Designing a minibinder against YkuV

The target is the thiol-disulfide oxidoreductase YkuV.

Target sequence: MKLRQPMPELTGEKAWLNGEVTREQLIGEKPTLIHFWSISCHLCKEAMPQVNEFRDKYQDQLNVVAVHMPRSEDDLDPGKIKETAAEHDITQPIFVDSDHALTDAFENEYVPAYYVFDKTGQLRHFQAGGSGMKMLEKRVNRVLAETE

Starting binder sequence: QQEEEDEEDVEMNYHAMRDFMKDYLPSQMDSENYRQAQAIFQQFKYYYQEFQEQPPGSERNRQYLERLRQLARQFAAVLRRERERFRRERRRRQ

The two are predicted to dock like this:
Amino acid sequence: MKLRQPMPELTGEKAWLNGEVTREQLIGEKPTLIHFWSISCHLCKEAMPQVNEFRDKYQDQLNVVAVHMPRSEDDLDPGKIKETAAEHDITQPIFVDSDHALTDAFENEYVPAYYVFDKTGQLRHFQAGGSGMKMLEKRVNRVLAETE
Amino acid sequence: QQEEEDEEDVEMNYHAMRDFMKDYLPSQMDSENYRQAQAIFQQFKYYYQEFQEQPPGSERNRQYLERLRQLARQFAAVLRRERERFRRERRRRQ
Repeated sequence: MKLRQPMPELTGEKAWLNGEVTREQLIGEKPTLIHFWSISCHLCKEAMPQVNEFRDKYQDQLNVVAVHMPRSEDDLDPGKIKETAAEHDITQPIFVDSDHALTDAFENEYVPAYYVFDKTGQLRHFQAGGSGMKMLEKRVNRVLAETE
Repeated sequence: QQEEEDEEDVEMNYHAMRDFMKDYLPSQMDSENYRQAQAIFQQFKYYYQEFQEQPPGSERNRQYLERLRQLARQFAAVLRRERERFRRERRRRQ
């Protein structure tokens, strides 16, 4: 995706875990973090404690949505997806992207990947890889400052 | 400010590629796509070092920045081919 591009509709899921959300519900009051992960991704799982801490720290100011993006046939197992999400305390809504509907709409090539949308639903920041949580917080804070 | 944001963007691309190459085993990708991703990443590392040695905003700094952006696009194209390969494999099994 390019900066300032609108958030795609959140449709084409195999399932939702931990409830579901629509694009319309995410837009208006708060910016949104959408992050892509996979059960086969070791760096995603290693980074997840920091993502969870970030989610909880900003829970009143930031929407957080996870997208499970399979990379292999083994990543498609619904039981493993649910178990891994629970094991890693992924309590935000999870779009199960088994058909790559959101993967294609975002043109996402990496896991982990992080997309920050402002409250109007425009893309403000993208990053990939497990080592960039300090930069992610910096860019989210920049967006949060603009909503005042 | 623009120079600082450019350096941050290049650094993010470096981490994305490095982390991808660490997370994927060679056997988990098509062997040619893995070879291309690795070659592109090695070139990116070389030009990233050269970019860091140049004064921000210099002509050489801007030339290296453009090369780094091109390499990042090439790396993403390899990853798109892998994603398309996965989808073809899944369709055959359905």

All structures and binding outcomes here are computed predictions, and none has been measured in an experiment.

1. Q: The parent, meaning the best design so far, is the starting binder. Its A16 rests against target Y110 and A128, and its F75 also against Y110. What do A16V and F75G do? A: The pair comes out far behind in the prediction and is discarded. V16 keeps alanine's partners, but G75 has no stable contact, and binder M12 and R18 lose theirs. Glycine probably leaves Y110 less covered and weakens the third helix, though valine's bulk may also contribute.

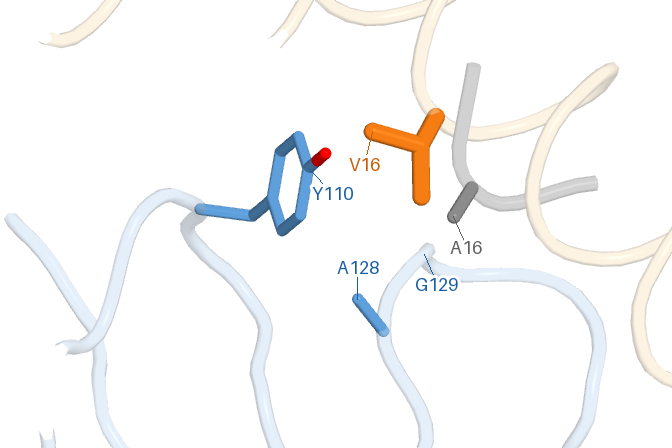
A16V beside target Y110, A128 and G129, with the old side chain gray, the new one orange and target residues blue. In every panel, a dashed line is a polar contact in that particular model; only those that persist from model to model count as bonds in the text.

2. Q: Binder E5 forms a salt bridge with target R142, and Y24, in a loop, lies against target R71. How do E5D and Y24R fare? A: Predicted binding is improved, and both changes enter the parent. D5 keeps the salt bridge, while R24 puts a positive charge near the positive R71. These contacts do not explain the gain, and neither change can be credited alone.

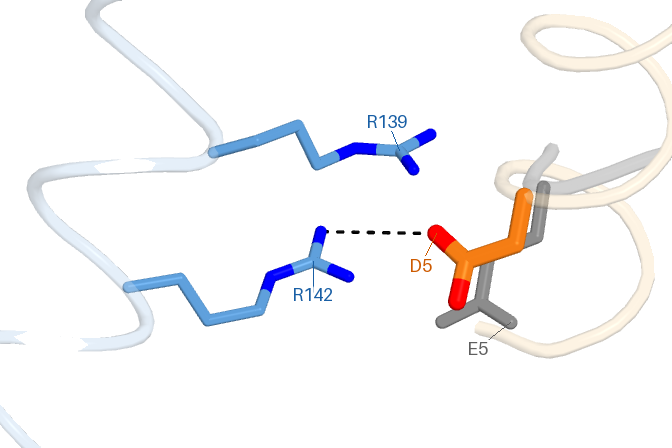
E5D with target R139 and R142.

3. Q: Binder R90 touches target L76, hydrogen-bonds to the S98 backbone and pairs with D99, while R93 touches target E73. What follows from R90K and R93H? A: Predicted binding is essentially unchanged, so the parent stays. K90 retains L76 and D99 but loses the backbone bond, and H93 hydrogen-bonds to E73. This end of the third helix seems to accept similar polar side chains.

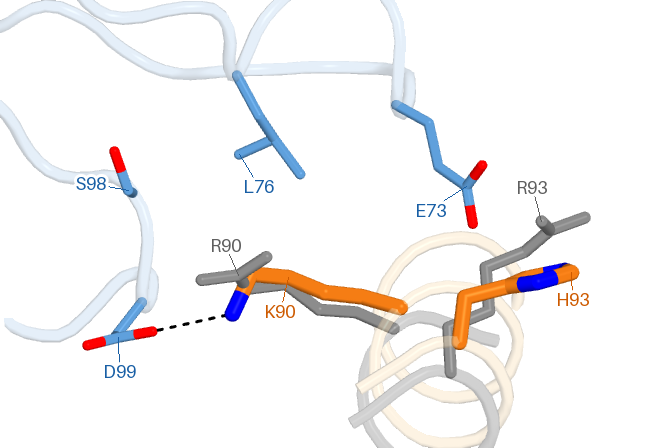
R90K and R93H with target E73, L76, S98 and D99.

4. Q: Binder V10 has no stable target contact, while D23 touches target L43 and forms a salt bridge with R71. What about V10A with D23E? A: The modelled interface improves, and both changes are carried forward. E23 keeps those partners and adds a hydrogen bond to the target's H42 backbone, and binder R83 gains packing against target E109. The longer acid may span this site more comfortably, although A10, still out of contact, could help indirectly.

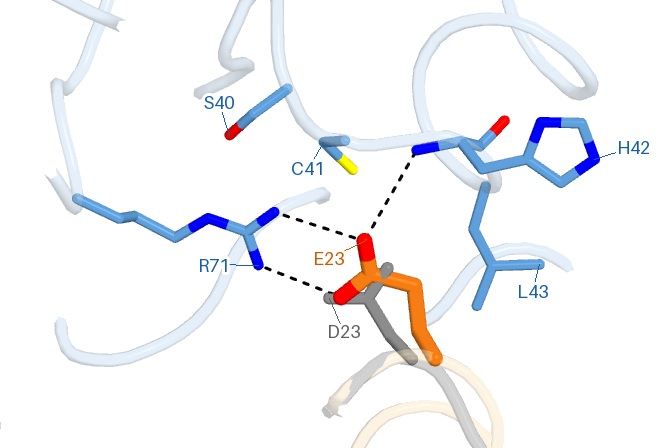
D23E with target S40, C41, H42, L43 and R71.

5. Q: Binder E8 touches target M135 and pairs with K138 and R139. Binder R83 lies against target H100, T103 and E109, with salt bridges to D104 and E109. What is the effect of E8N and R83L? A: They are predicted to impair binding, and are dropped. N8 keeps only M135, and L83 touches M69 and H100. Each neutral replacement gives up salt bridges, a likely cost on either helix.

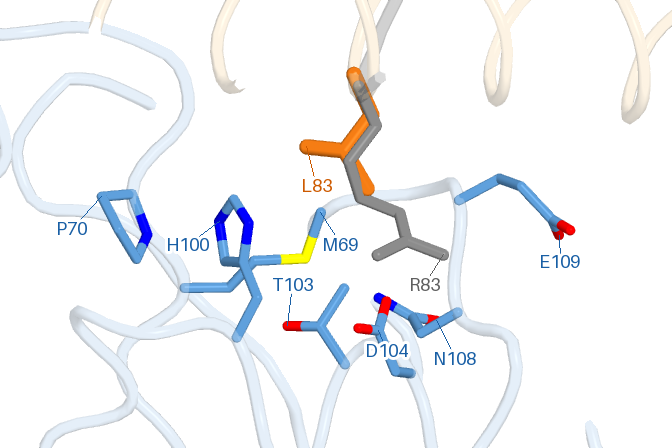
R83L with target M69, P70, H100, T103, D104, N108 and E109.

6. Q: Binder Q1 grazes target R142, and M17 grazes target Y110. Do Q1N and M17Q matter? A: The pair is predicted to be harmless, but brings no gain and is not kept. N1 has no lasting contact, Q17 still brushes Y110, and binder R83 adds a hydrogen bond to the target's N108 backbone. Both changed positions appear peripheral.

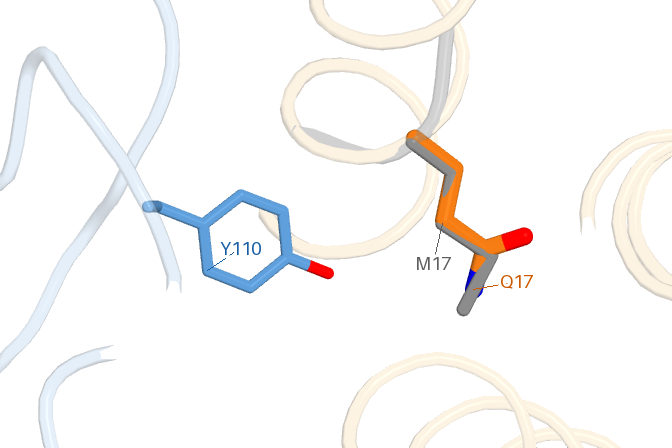
M17Q beside target Y110.

7. Q: Binder R18 hydrogen-bonds to target S131, and R24 sits near target R71. What happens with R18F and R24K? A: The modelled interface deteriorates sharply, so the parent stands. F18 finds no stable partner, K24 only skims R71, and binder D19 loses contact with target G129. Phenylalanine's side chain cannot hydrogen-bond, which may loosen the hold on the S131 loop, but lysine's share is unknown.

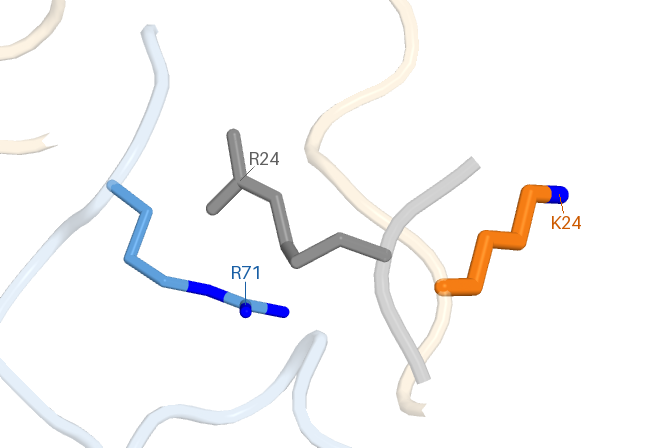
R24K beside target R71.

8. Q: Binder R24 lies near target R71, while R80 packs against target E109 and forms a salt bridge with it. How does the design respond to R24Q and R80D? A: Predicted binding is greatly reduced, and neither change is kept. Q24 has no stable contact, D80 places a negative charge beside E109, and binder R83 loses packing on target H100 and E109. Turning attraction into repulsion is a plausible cause, though losing R24 may matter too.

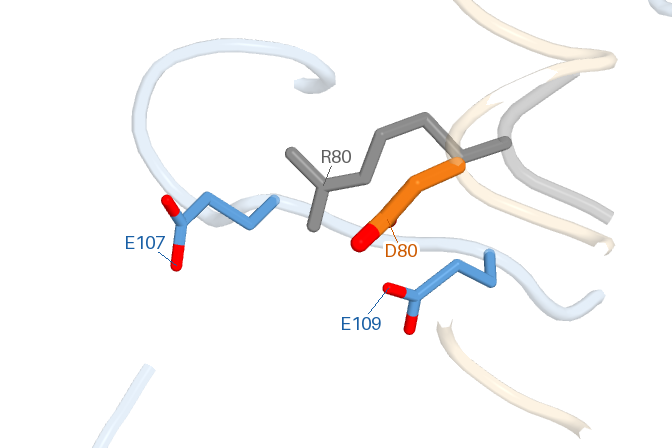
R80D with target E107 and E109.

9. Q: Binder F75 rests on target Y110, and R90 engages target L76, S98 and D99. Where do F75V and R90L lead? A: The variant comes out behind in the prediction and is set aside. V75 hardly reaches Y110, and L90 keeps only L76. As with glycine in trial 1, a smaller residue at 75 probably covers the tyrosine poorly, although this trial cannot separate that from the polar contacts lost at 90.

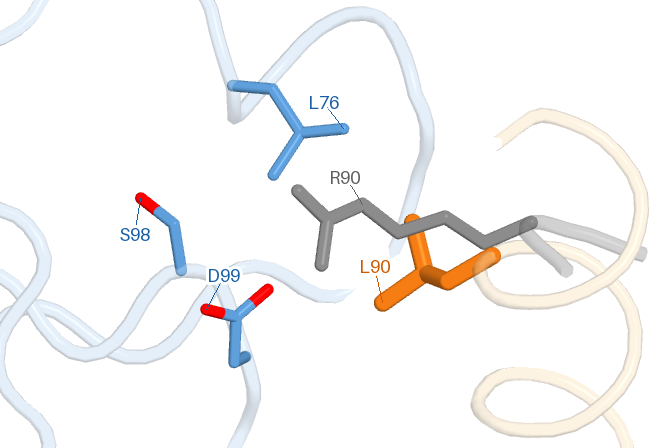
R90L with target L76, S98 and D99.

10. Q: Binder L79 sits against target E109 and Y110, and R90 meets target L76, S98 and D99. What comes of L79M and R90Y? A: The pair is predicted to be very harmful and is dropped. M79 keeps leucine's partners, while Y90 touches L76 and hydrogen-bonds to D99. Binder A16 loses target Y110, and R83 loses packing on target E109. Methionine may disturb the fit around Y110, or the ring at 90 may shift the helix.

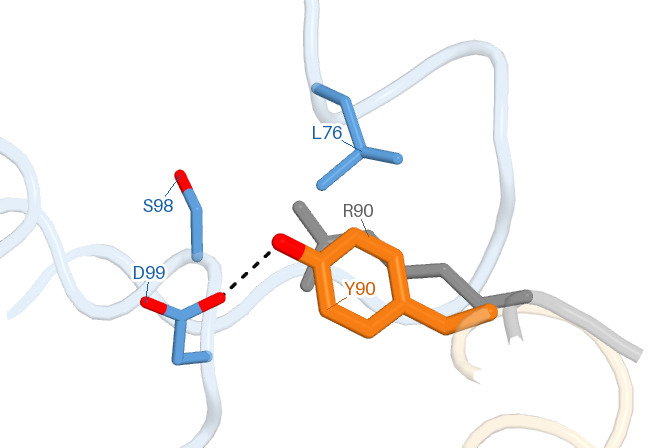
R90Y with target L76, S98 and D99.

11. Q: Binder E8 contacts target M135, K138 and R139, and R90 contacts target L76, S98 and D99. What do E8D and R90V do? A: The prediction is about level with the parent, which is retained. D8 preserves glutamate's contacts, salt bridges included, while V90 touches only L76. This suggests that charge matters more than length at 8 and that the polar contacts at 90 are dispensable. It also points toward F75V and L79M in trials 9 and 10, without proving either responsible.

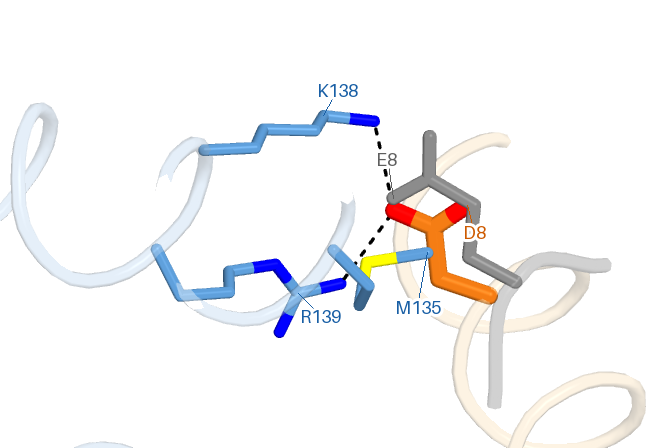
E8D with target M135, K138 and R139.

12. Q: Binder D19 touches target L43 and G129 and hydrogen-bonds to S131 and the G130 backbone. Binder F20 lies against target Y110. How do D19N and F20I fare? A: Predicted binding is reduced, and the parent stays. I20 still touches Y110, but N19 keeps only L43, and binder R18 lets go of target S131. A carboxylate probably accepts this loop's hydrogen bonds better than an amide does, though losing the ring at 20 may add to the cost.

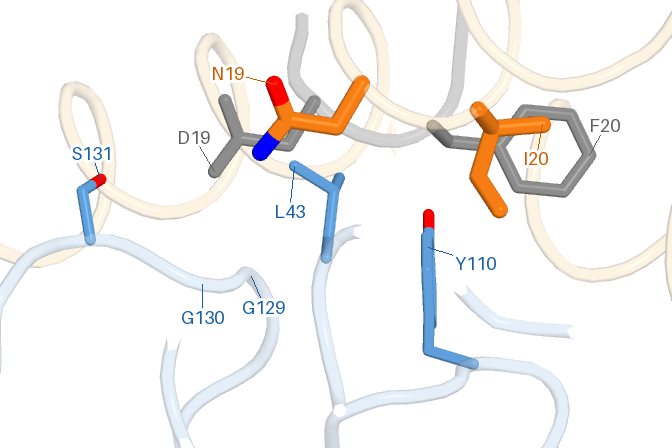
D19N and F20I with target L43, Y110, G129, G130 and S131.

13. Q: Binder E8 meets target M135, K138 and R139, while R87 touches target H100 and pairs with D104. What about E8P with R87Q? A: The modelled interface deteriorates, so both are discarded. Q87 trades its salt bridge for hydrogen bonds to H100 and the S98 backbone. P8 has no stable contact, and binder D9 and M12 lose target R139 and M135, respectively. Proline removes the charge and may distort the first helix, which would account for its neighbours' losses.

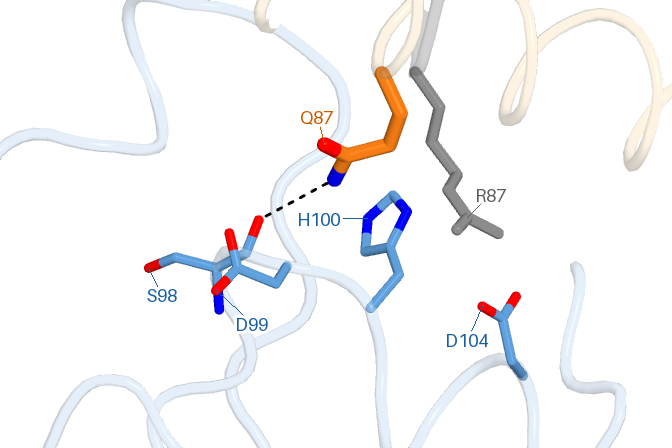
R87Q with target S98, D99, H100 and D104.

14. Q: Binder D19 touches target L43 and holds the G129 to S131 loop, while R90 engages target L76, S98 and D99. What follows from D19K and R90D? A: The variant falls far behind in the prediction and is not kept. Its placement on the target is too uncertain for contacts to be read. Lysine cannot accept hydrogen bonds as aspartate does, and D90 could repel D99, so either charge reversal might be responsible.

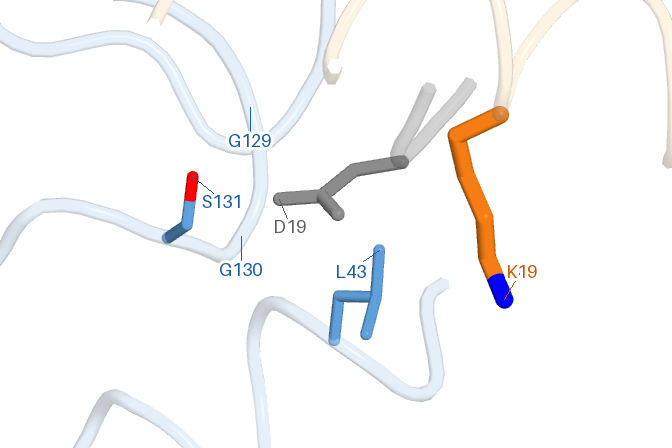
D19K with target L43, G129, G130 and S131.

15. Q: Binder D9 pairs with target R139. Binder E23 touches target L43, pairs with R71 and hydrogen-bonds to the H42 backbone. What is the effect of D9N and E23F? A: They are predicted to be harmful, and the parent remains. N9 only brushes M135 and R139, while F23 lies against H42 and L43 without polar bonds. Nonpolar packing apparently does not make up for removing these acids from beside target arginines.

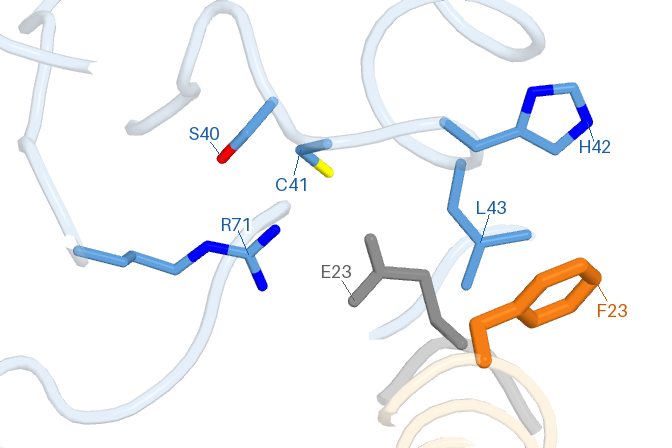
E23F with target S40, C41, H42, L43 and R71.

16. Q: Binder R83 engages target H100, T103, D104 and E109, and F86 nestles against target P70, R71, S72 and H100. What happens with R83Y and F86I? A: The pair is predicted to impair binding severely and is dropped. Y83 touches M69, R71, H100 and E109 and hydrogen-bonds to the E109 backbone, but forms no salt bridge. I86 only grazes R71. Both the lost charge and the lost ring probably count, and contacts along the first helix shift too.

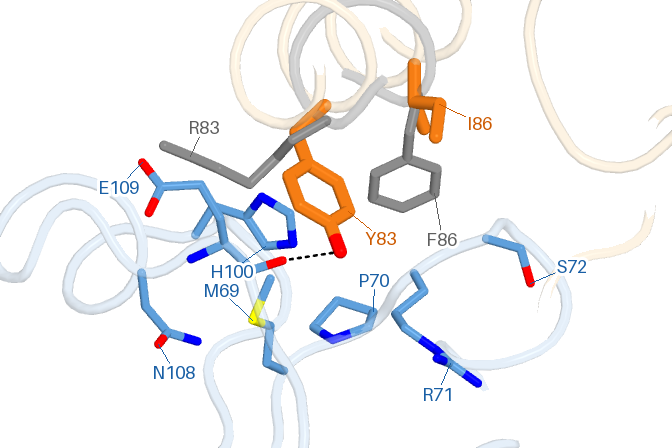
R83Y and F86I with target M69, P70, R71, S72, H100, N108 and E109.

17. Q: Binder R18 hydrogen-bonds to target S131, and R80 pairs with target E109. How do R18Q and R80V fare? A: Predicted binding is much reduced, and neither is kept. Q18 has no stable contact, V80 scarcely reaches E109, and binder R83 also loses its salt bridge to E109. Together with trials 7 and 8, this suggests that arginine's reach and charge matter at 18, at 80 or at both.

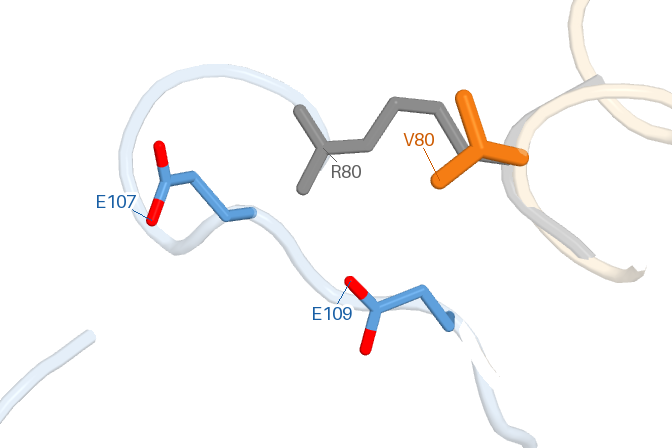
R80V with target E107 and E109.

The best design is the parent from trial 4, carrying E5D, V10A, D23E and Y24R. It comes out far ahead of the start in the prediction, with a confidently modelled interface.

Final binder sequence: QQEEDDEEDAEMNYHAMRDFMKERLPSQMDSENYRQAQAIFQQFKYYYQEFQEQPPGSERNRQYLERLRQLARQFAAVLRRERERFRRERRRRQ

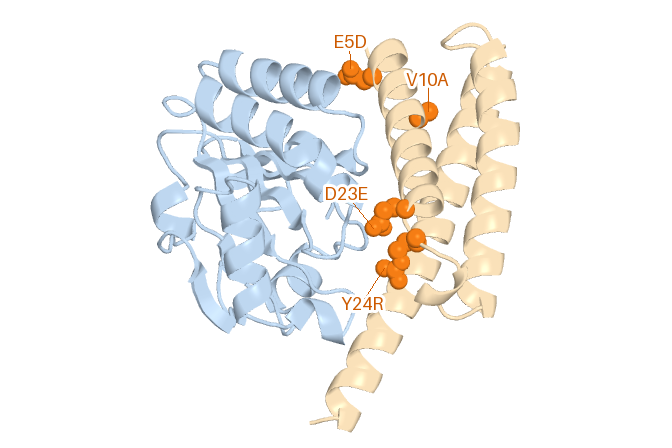
The whole final complex, with the target pale blue, the binder pale orange and side chains that differ from the start as orange spheres.

What does this target want from a binder? Since changes came in pairs, each preference is an inference. On the binder's first helix, the predictions favor acids at 5, 8 and 9 facing target K138, R139 and R142, with either aspartate or glutamate at 8. They favor R18 and D19 at the target's G129 to S131 loop, and glutamate at 23 between the target's H42 backbone and R71.

Around target Y110, they favor nonpolar cover from a small A16, aromatic F20 and F75, and L79. On the third helix, they favor arginines at 80, 83 and 87 facing target D104 and E109, and a ring at 86 against target P70 to S72 and H100. Binder positions 1, 17 and 93 appear more tolerant, and 90 accepts lysine or valine. The predictions argue against neutralizing or reversing the central charges, shrinking the aromatic side chains, or placing proline or glycine in the contacting helices.